Biochemist: What are the two sequences?

Structural biologist: The target is a Flavobacterium T9SS type A sorting domain-containing protein, possibly just one domain of it: MSFDVQVAIALSPNPSNGELIKINSNLELDVIELYAVNGQLVQKIEQPTRVGEVYELKNLEKGFYLAKITTGAQSVIKKIIVQ

The starting binder is a nanobody: EVQLLESGGGLVQPGGSLRLSCAASGRTSNIYYSAWFRQAPGKERELVSEIILGRFINYADSVKGRFTISRDNSKNTLYLQMNSLKPEDTAVYYCNAEGVEKLKGLDYWGQGTLVTVSS

This is the structural model for those sequences.
Amino acid sequence: MSFDVQVAIALSPNPSNGELIKINSNLELDVIELYAVNGQLVQKIEQPTRVGEVYELKNLEKGFYLAKITTGAQSVIKKIIVQ
Amino acid sequence: EVQLLESGGGLVQPGGSLRLSCAASGRTSNIYYSAWFRQAPGKERELVSEIILGRFINYADSVKGRFTISRDNSKNTLYLQMNSLKPEDTAVYYCNAEGVEKLKGLDYWGQGTLVTVSS
């Protein structure tokens, strides 16, 4: 994974209670995919739009997730803990 | 708990090939991330290749097209096929895995296997 994309995308809060996770980035995000650790796709958001200045993930159940975030030809995977 | 054991390193001439293996033992069912890293003398450890969720594969630009990562789930073994080896591939190669338990990431490393590419 590219170092620049990893640094350019930040999620907070993490750990989260699951109600709202903000994804901070100046990059135009193409797809956000949320996976459980068993590989199951839990949620997919194509062409997400900003709410204010951030992208949002809402109403996640307790768990450990991997968010695959695609921008252009690059992707990054971020860990999300909901507890 | 997981233990990782690398093998397959050695001395090889430029243009040669090696296949590295990393056998995993212990509680491997919660592993979601497997990777190869390498560290050359005087350099920082760098990612070579990774498999995420058993399906998303990435390669460092410097090895793309020459190295192939794969996994045999029945043997709990991660492989790195290294073709067209160059002197700059000389490094200690480390197997890395990450799992999760009780919502906590658990990071595992092997002890490394030396690859020397020299005429």

Every structure and outcome here is computed, not measured. Numbering is sequential along each chain, without an antibody scheme.

Biochemist: Where does the nanobody sit?

Structural biologist: Mostly on strands, covering the target's hydrophobic Tyr35, Val37, Phe64, Leu66 and Ile77, with its Lys62, Lys68 and Lys79 alongside. All three CDR loops take part.

Biochemist: What happens when the nanobody's Tyr32 goes to Met and Val100 to Trp?

Structural biologist: Tyr32 in CDR1 rests on the target's Val37, Phe64 and Leu66, and Val100 in CDR3 shares Val37 and Phe64. The variant ranks far worse, with no reliable placement. Losing the ring or crowding the patch with tryptophan could be responsible.

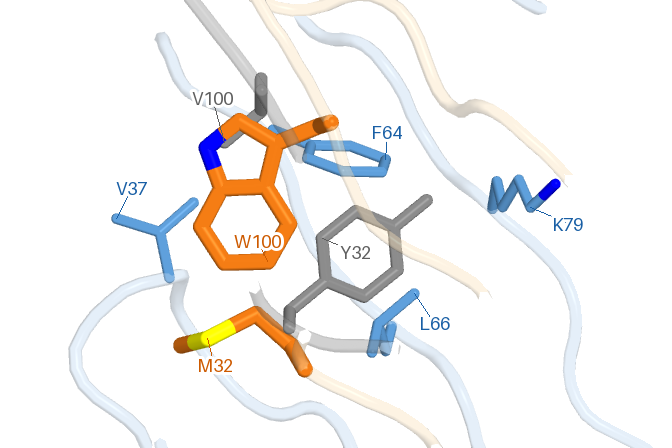
Tyr32 to Met and Val100 to Trp near the target's Val37, Phe64, Leu66 and Lys79, with old side chains gray, new ones orange and target residues blue. These views use one predicted model apiece and draw its polar contacts as dashes; some don't hold up in repeat predictions, and the text doesn't count them.

Biochemist: And Tyr32 to Leu with Glu50 to His?

Structural biologist: Tyr32 covers that same patch, while Glu50 in CDR2 has no lasting target contact. This ranks far worse, and its position is uncertain. Leucine may not replace a flat ring, though histidine could also contribute.

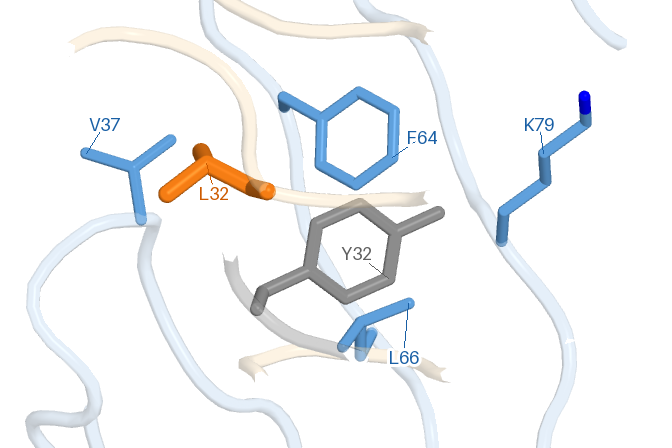
Tyr32 to Leu near the target's Val37, Phe64, Leu66 and Lys79.

Biochemist: What about Phe56 to Arg?

Structural biologist: Phe56 in CDR2 lies against the target's Tyr35 and Lys68. The modelled interface deteriorates sharply, leaving no dependable arrangement. Arginine probably sacrifices nonpolar packing while bringing positive charge close to that lysine.

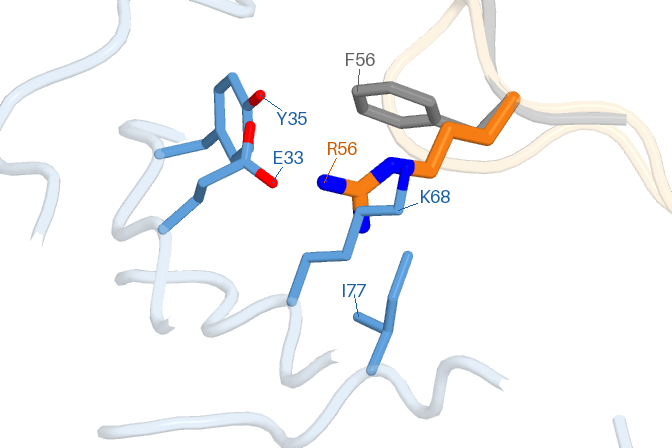
Phe56 to Arg, overlaid on the earlier pose, with the target's Glu33, Tyr35, Lys68 and Ile77.

Biochemist: Gly105 to Leu?

Structural biologist: This CDR3 glycine only grazes the target's Phe64. The variant ranks better and becomes the best design so far. Leucine settles against Phe64 and Lys79, plausibly covering surface that glycine leaves exposed.

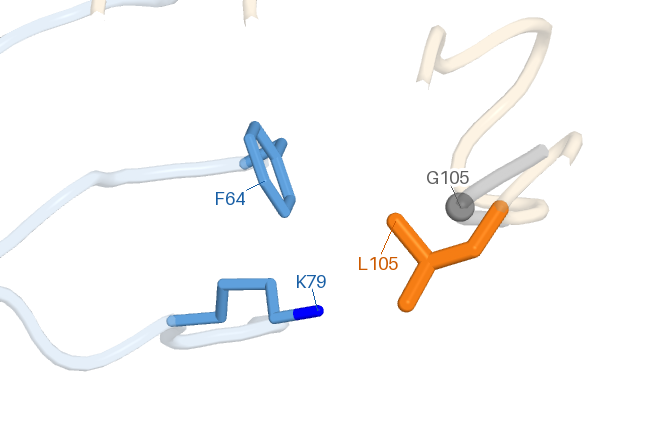
Gly105 to Leu beside the target's Phe64 and Lys79.

Biochemist: With Leu105 in place, how do Arg55 to Lys and Val100 to Gln fare?

Structural biologist: Arg55 in CDR2 now leans on the target's Tyr35, and Val100 on its Val37 and Phe64. The pair ranks far worse. Lys55 hydrogen-bonds to the target's Gly39 backbone and Gln100 keeps valine's partners, but the binder's Leu103 loses the target's Lys62 and Phe64. A polar amide on that hydrophobic patch may unsettle CDR3.

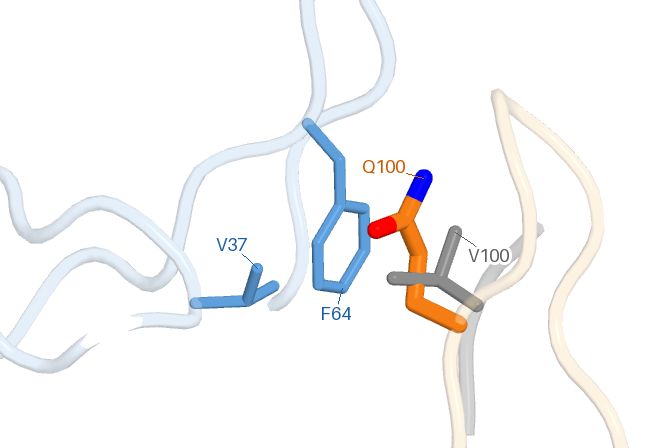
Val100 to Gln beside the target's Val37 and Phe64.

Biochemist: What does Glu98 to Gly do?

Structural biologist: Glu98 in CDR3 forms a salt bridge with the target's Lys79. With glycine, the modelled interface deteriorates severely and no clear pose emerges. The charge pair is gone, and the loop may also be floppier.

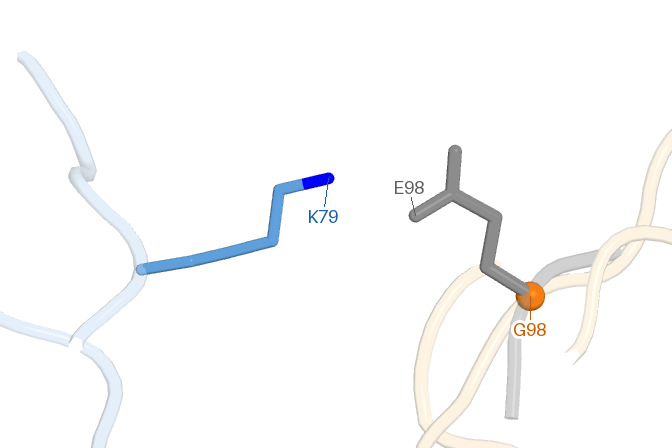
Glu98 to Gly, overlaid on the earlier pose, with the target's Lys79.

Biochemist: And Glu98 to Phe?

Structural biologist: It replaces the same partner of the target's Lys79, and ranks far worse too, without a trustworthy placement. Since neither a tiny nor a bulky neutral residue serves, the negative charge is probably what matters.

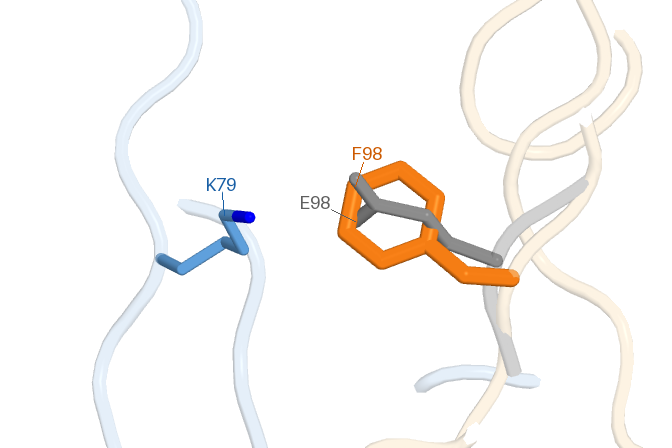
Glu98 to Phe, overlaid on the earlier pose, with the target's Lys79.

Biochemist: How about Arg55 to Phe with Phe56 to Ile?

Structural biologist: Both touch the target's Tyr35, and Phe56 also meets its Lys68 and, in the best design so far, Ile77. The ranking is essentially unchanged, so neither substitution is kept. Phe55 lies on Tyr35, while Ile56 merely brushes Lys68 and Ile77. The new ring may compensate for the lost one.

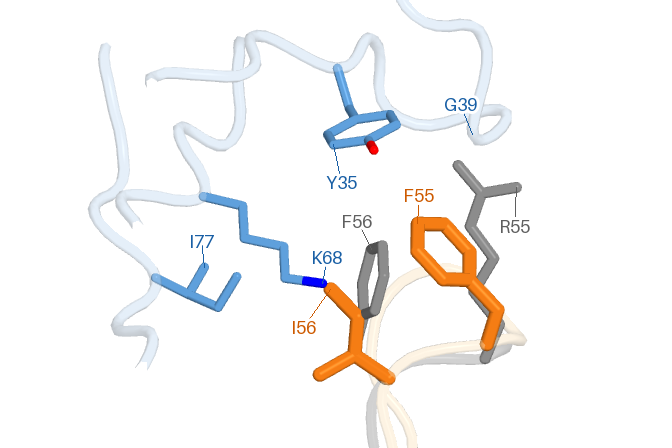
Arg55 to Phe and Phe56 to Ile near the target's Tyr35, Gly39, Lys68 and Ile77.

Biochemist: Arg55 to Asn with Val100 to Pro?

Structural biologist: Arg55 contacts the target's Tyr35, and Val100 its Val37 and Phe64. This variant ranks much worse and cannot be placed confidently. Proline restricts the backbone and might distort CDR3, but asparagine's share is unknown.

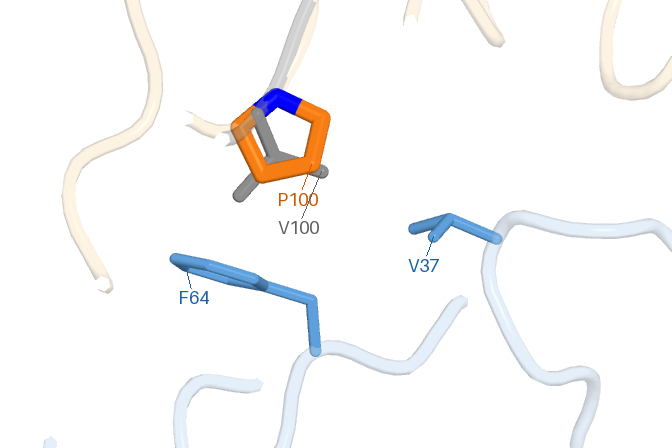
Val100 to Pro near the target's Val37 and Phe64.

Biochemist: What of Arg55 to Gln with Leu105 to Phe?

Structural biologist: Arg55 sits on the target's Tyr35, and Leu105 on its Phe64 and Lys79. The modelled interface deteriorates greatly. Gln55 hydrogen-bonds to the target's Gly39 backbone and Phe105 adds its Ile81. However, the binder's Tyr32, Phe56 and Leu103 lose the target's Phe64, Ile77 and Lys62, respectively. The larger ring may shift the whole nanobody, though it is not tested alone.

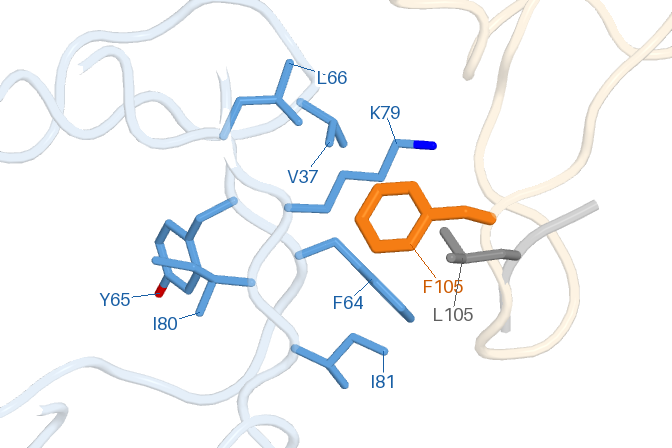
Leu105 to Phe among the target's Val37, Phe64, Tyr65, Leu66, Lys79, Ile80 and Ile81.

Biochemist: Leu53 to Phe with Tyr59 to Asn?

Structural biologist: Leu53 in CDR2 nestles among the target's Tyr35, Val37, Gly39 and Leu66, while Tyr59 has no stable contact. The result ranks far worse. Phe53 keeps those neighbours and Asn59 skims the target's Met1, but the binder's Leu103 leaves the target's Lys62. Perhaps the ring fits this hollow poorly; the contacts explain little.

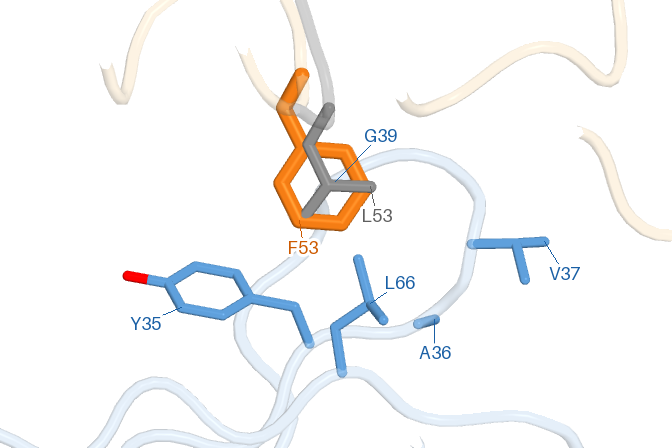
Leu53 to Phe among the target's Tyr35, Ala36, Val37, Gly39 and Leu66.

Biochemist: Glu98 to Phe with Leu105 to Ala?

Structural biologist: Both original residues meet the target's Lys79, and Leu105 also covers its Phe64. The variant ranks far worse, with no settled pose. Phe98 does that alone, so this says little about alanine.

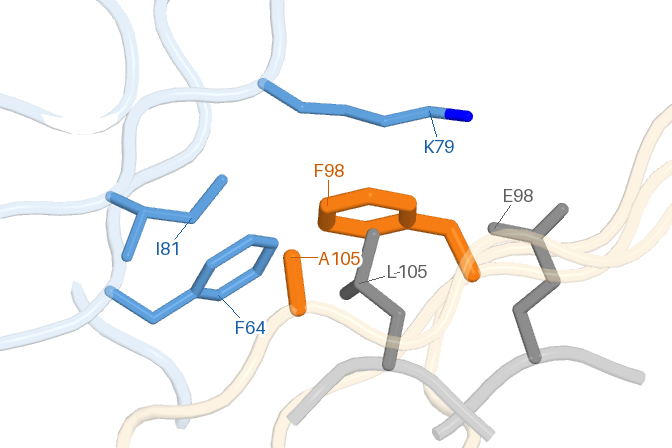
Glu98 to Phe and Leu105 to Ala near the target's Phe64, Lys79 and Ile81.

Biochemist: Tyr32 to Thr with Phe56 to Trp?

Structural biologist: Tyr32 covers the target's Val37, Phe64 and Leu66, and Phe56 its Tyr35, Lys68 and Ile77. The modelled interface deteriorates badly, and the placement becomes unreliable. Threonine may be too small for one patch, or tryptophan too large for the other.

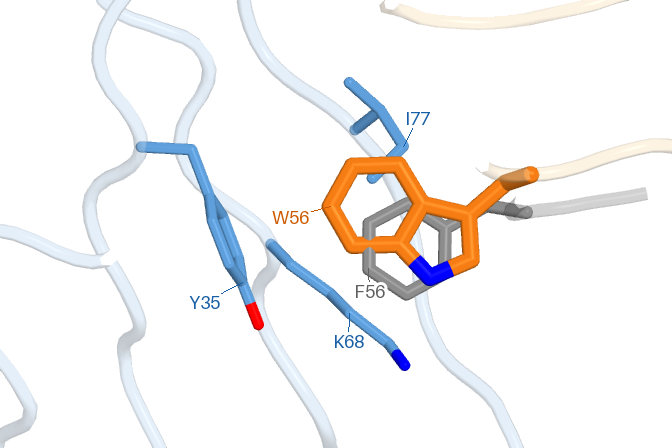
Phe56 to Trp near the target's Tyr35, Lys68 and Ile77.

Biochemist: And Tyr32 to Trp with Leu53 to Phe?

Structural biologist: These residues share the target's Val37 and Leu66. Together the substitutions rank far worse, yielding no convincing pose. Enlarging both may overcrowd that surface, although Phe53 also appears in an earlier variant that ranks poorly.

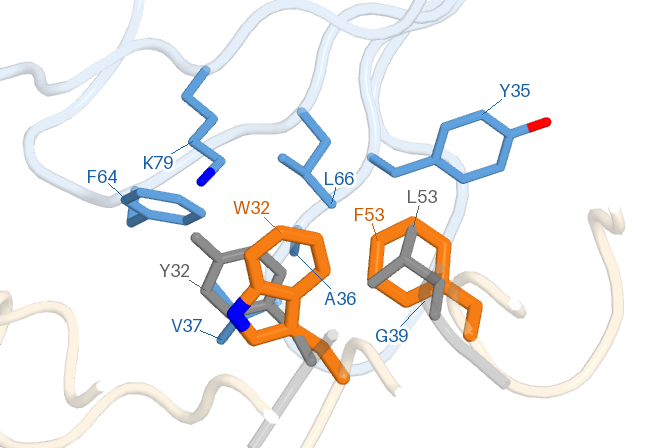
Tyr32 to Trp and Leu53 to Phe near the target's Tyr35, Ala36, Val37, Gly39, Phe64, Leu66 and Lys79.

Biochemist: What happens with Asn58 to Gly and Tyr59 to His?

Structural biologist: In CDR2, Asn58 just brushes the target's Met1, and Tyr59 makes no consistent contact. The modelled interface improves, making this the best design so far. Neither new residue gains a partner, but the binder's Tyr32 now reaches the target's Lys79, and Leu105 its Ile81. The effect looks indirect, perhaps a small adjustment of the loop.

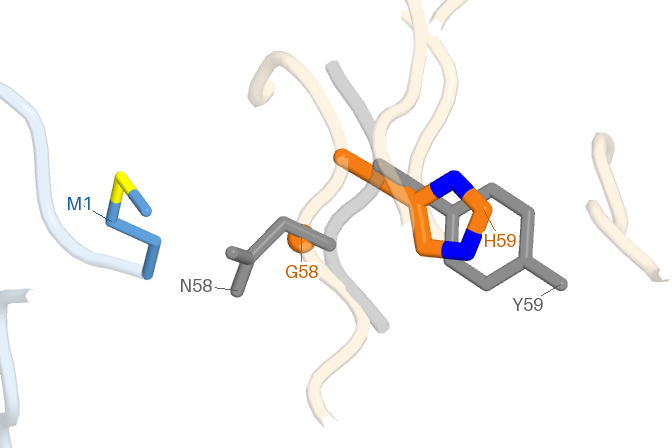
Asn58 to Gly and Tyr59 to His near the target's Met1.

Biochemist: Building on that, Asn30 to Leu and Tyr33 to Ala?

Structural biologist: In CDR1, Asn30 lightly touches the target's Val37, and Tyr33 has no regular partner. The variant ranks better, and both substitutions carry forward. Neither new side chain holds a contact. The binder's framework Ala60 gains the target's helical Phe3, while Tyr32 lets go of Lys79. The nanobody may sit slightly differently, but the contacts do not show which substitution helps.

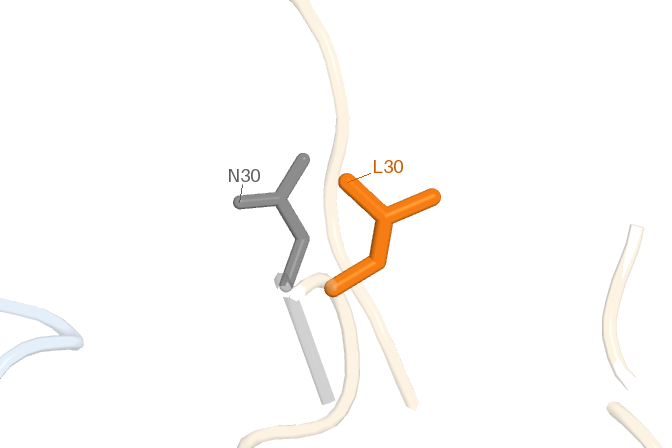
Asn30 to Leu, with no target residue close enough to draw.

Biochemist: What about His59 to Tyr with Leu105 to Asp?

Structural biologist: His59 now grazes the target's Met1 and Phe3, and Leu105 rests on its Phe64 and Ile81. This ranks worse. Tyr59 makes the same faint contacts, while Asp105 keeps Phe64, loses Ile81 and forms a salt bridge with the target's Lys79. That bridge may not repay the cost of putting charge against a hydrophobic surface, though restoring tyrosine could also matter.

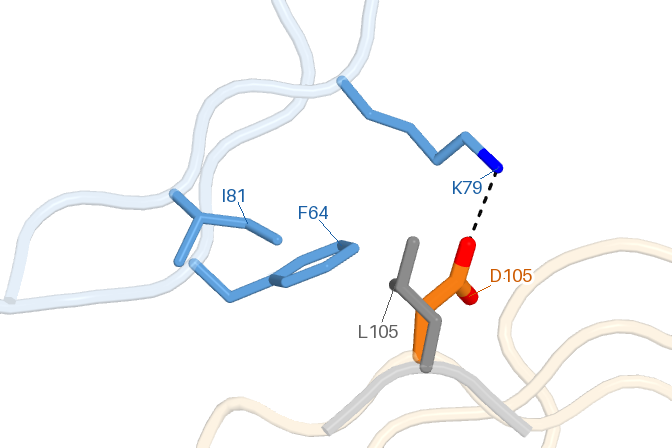
Leu105 to Asp beside the target's Phe64, Lys79 and Ile81.

Biochemist: Leu53 to Met with Phe56 to Leu?

Structural biologist: Leu53 fills the hollow at the target's Tyr35, Val37, Gly39 and Leu66, and Phe56 spans its Tyr35, Lys68 and Ile77. The modelled interface deteriorates heavily. Met53 retains leucine's partners, but Leu56 scarcely reaches phenylalanine's. Unlike the Ile56 variant, this one has no ring at position 55 to compensate, which may explain the difference, although methionine could contribute.

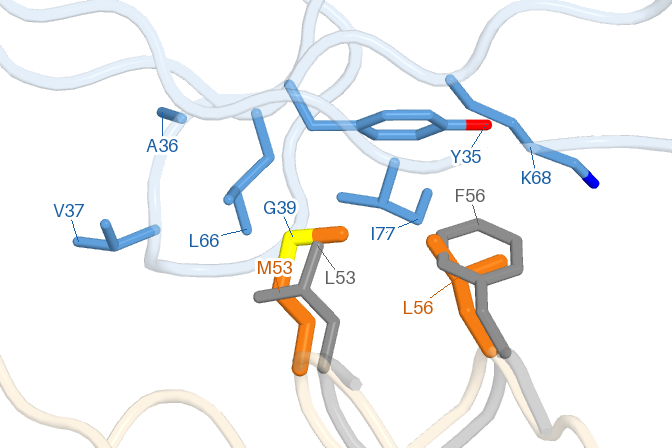
Leu53 to Met and Phe56 to Leu near the target's Tyr35, Ala36, Val37, Gly39, Leu66, Lys68 and Ile77.

Biochemist: Which design comes out best overall?

Structural biologist: The one combining Asn30 to Leu, Tyr33 to Ala, Asn58 to Gly, Tyr59 to His and Gly105 to Leu. It ranks far better than the start, and its interface is confidently predicted: EVQLLESGGGLVQPGGSLRLSCAASGRTSLIYASAWFRQAPGKERELVSEIILGRFIGHADSVKGRFTISRDNSKNTLYLQMNSLKPEDTAVYYCNAEGVEKLKLLDYWGQGTLVTVSS

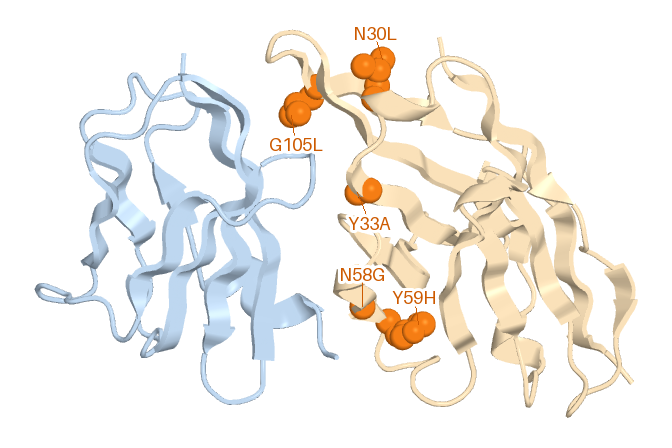
The final complex, with the target pale blue, the binder pale orange and side chains that differ from the start as orange spheres.

Biochemist: So what does this target want from a binder?

Structural biologist: The predictions favor close hydrophobic packing with a well-placed negative charge. Glu98 pairs with the target's Lys79, and Phe56 covers its Tyr35, Lys68 and Ile77. Leucine suits position 105, over the target's Phe64 and Ile81. Single substitutions support those three choices.

The binder's Tyr32, Leu53 and Val100 also seem best kept as an aromatic ring and compact nonpolar side chains on the target's Val37, Phe64 and Leu66 patch, though they are only changed in pairs. The binder's Ile52 meets the target's Ile77, Leu103 covers its Lys62 to Phe64 and Gln83, and Leu47, Glu50 and Ala60 lie against its Phe3.

The predictions argue against neutralizing position 98, putting positive charge at 56, or removing that ring without a replacement nearby. More tentatively, they disfavor extra bulk or polarity on the central hydrophobic patch, even when it brings a new contact or salt bridge.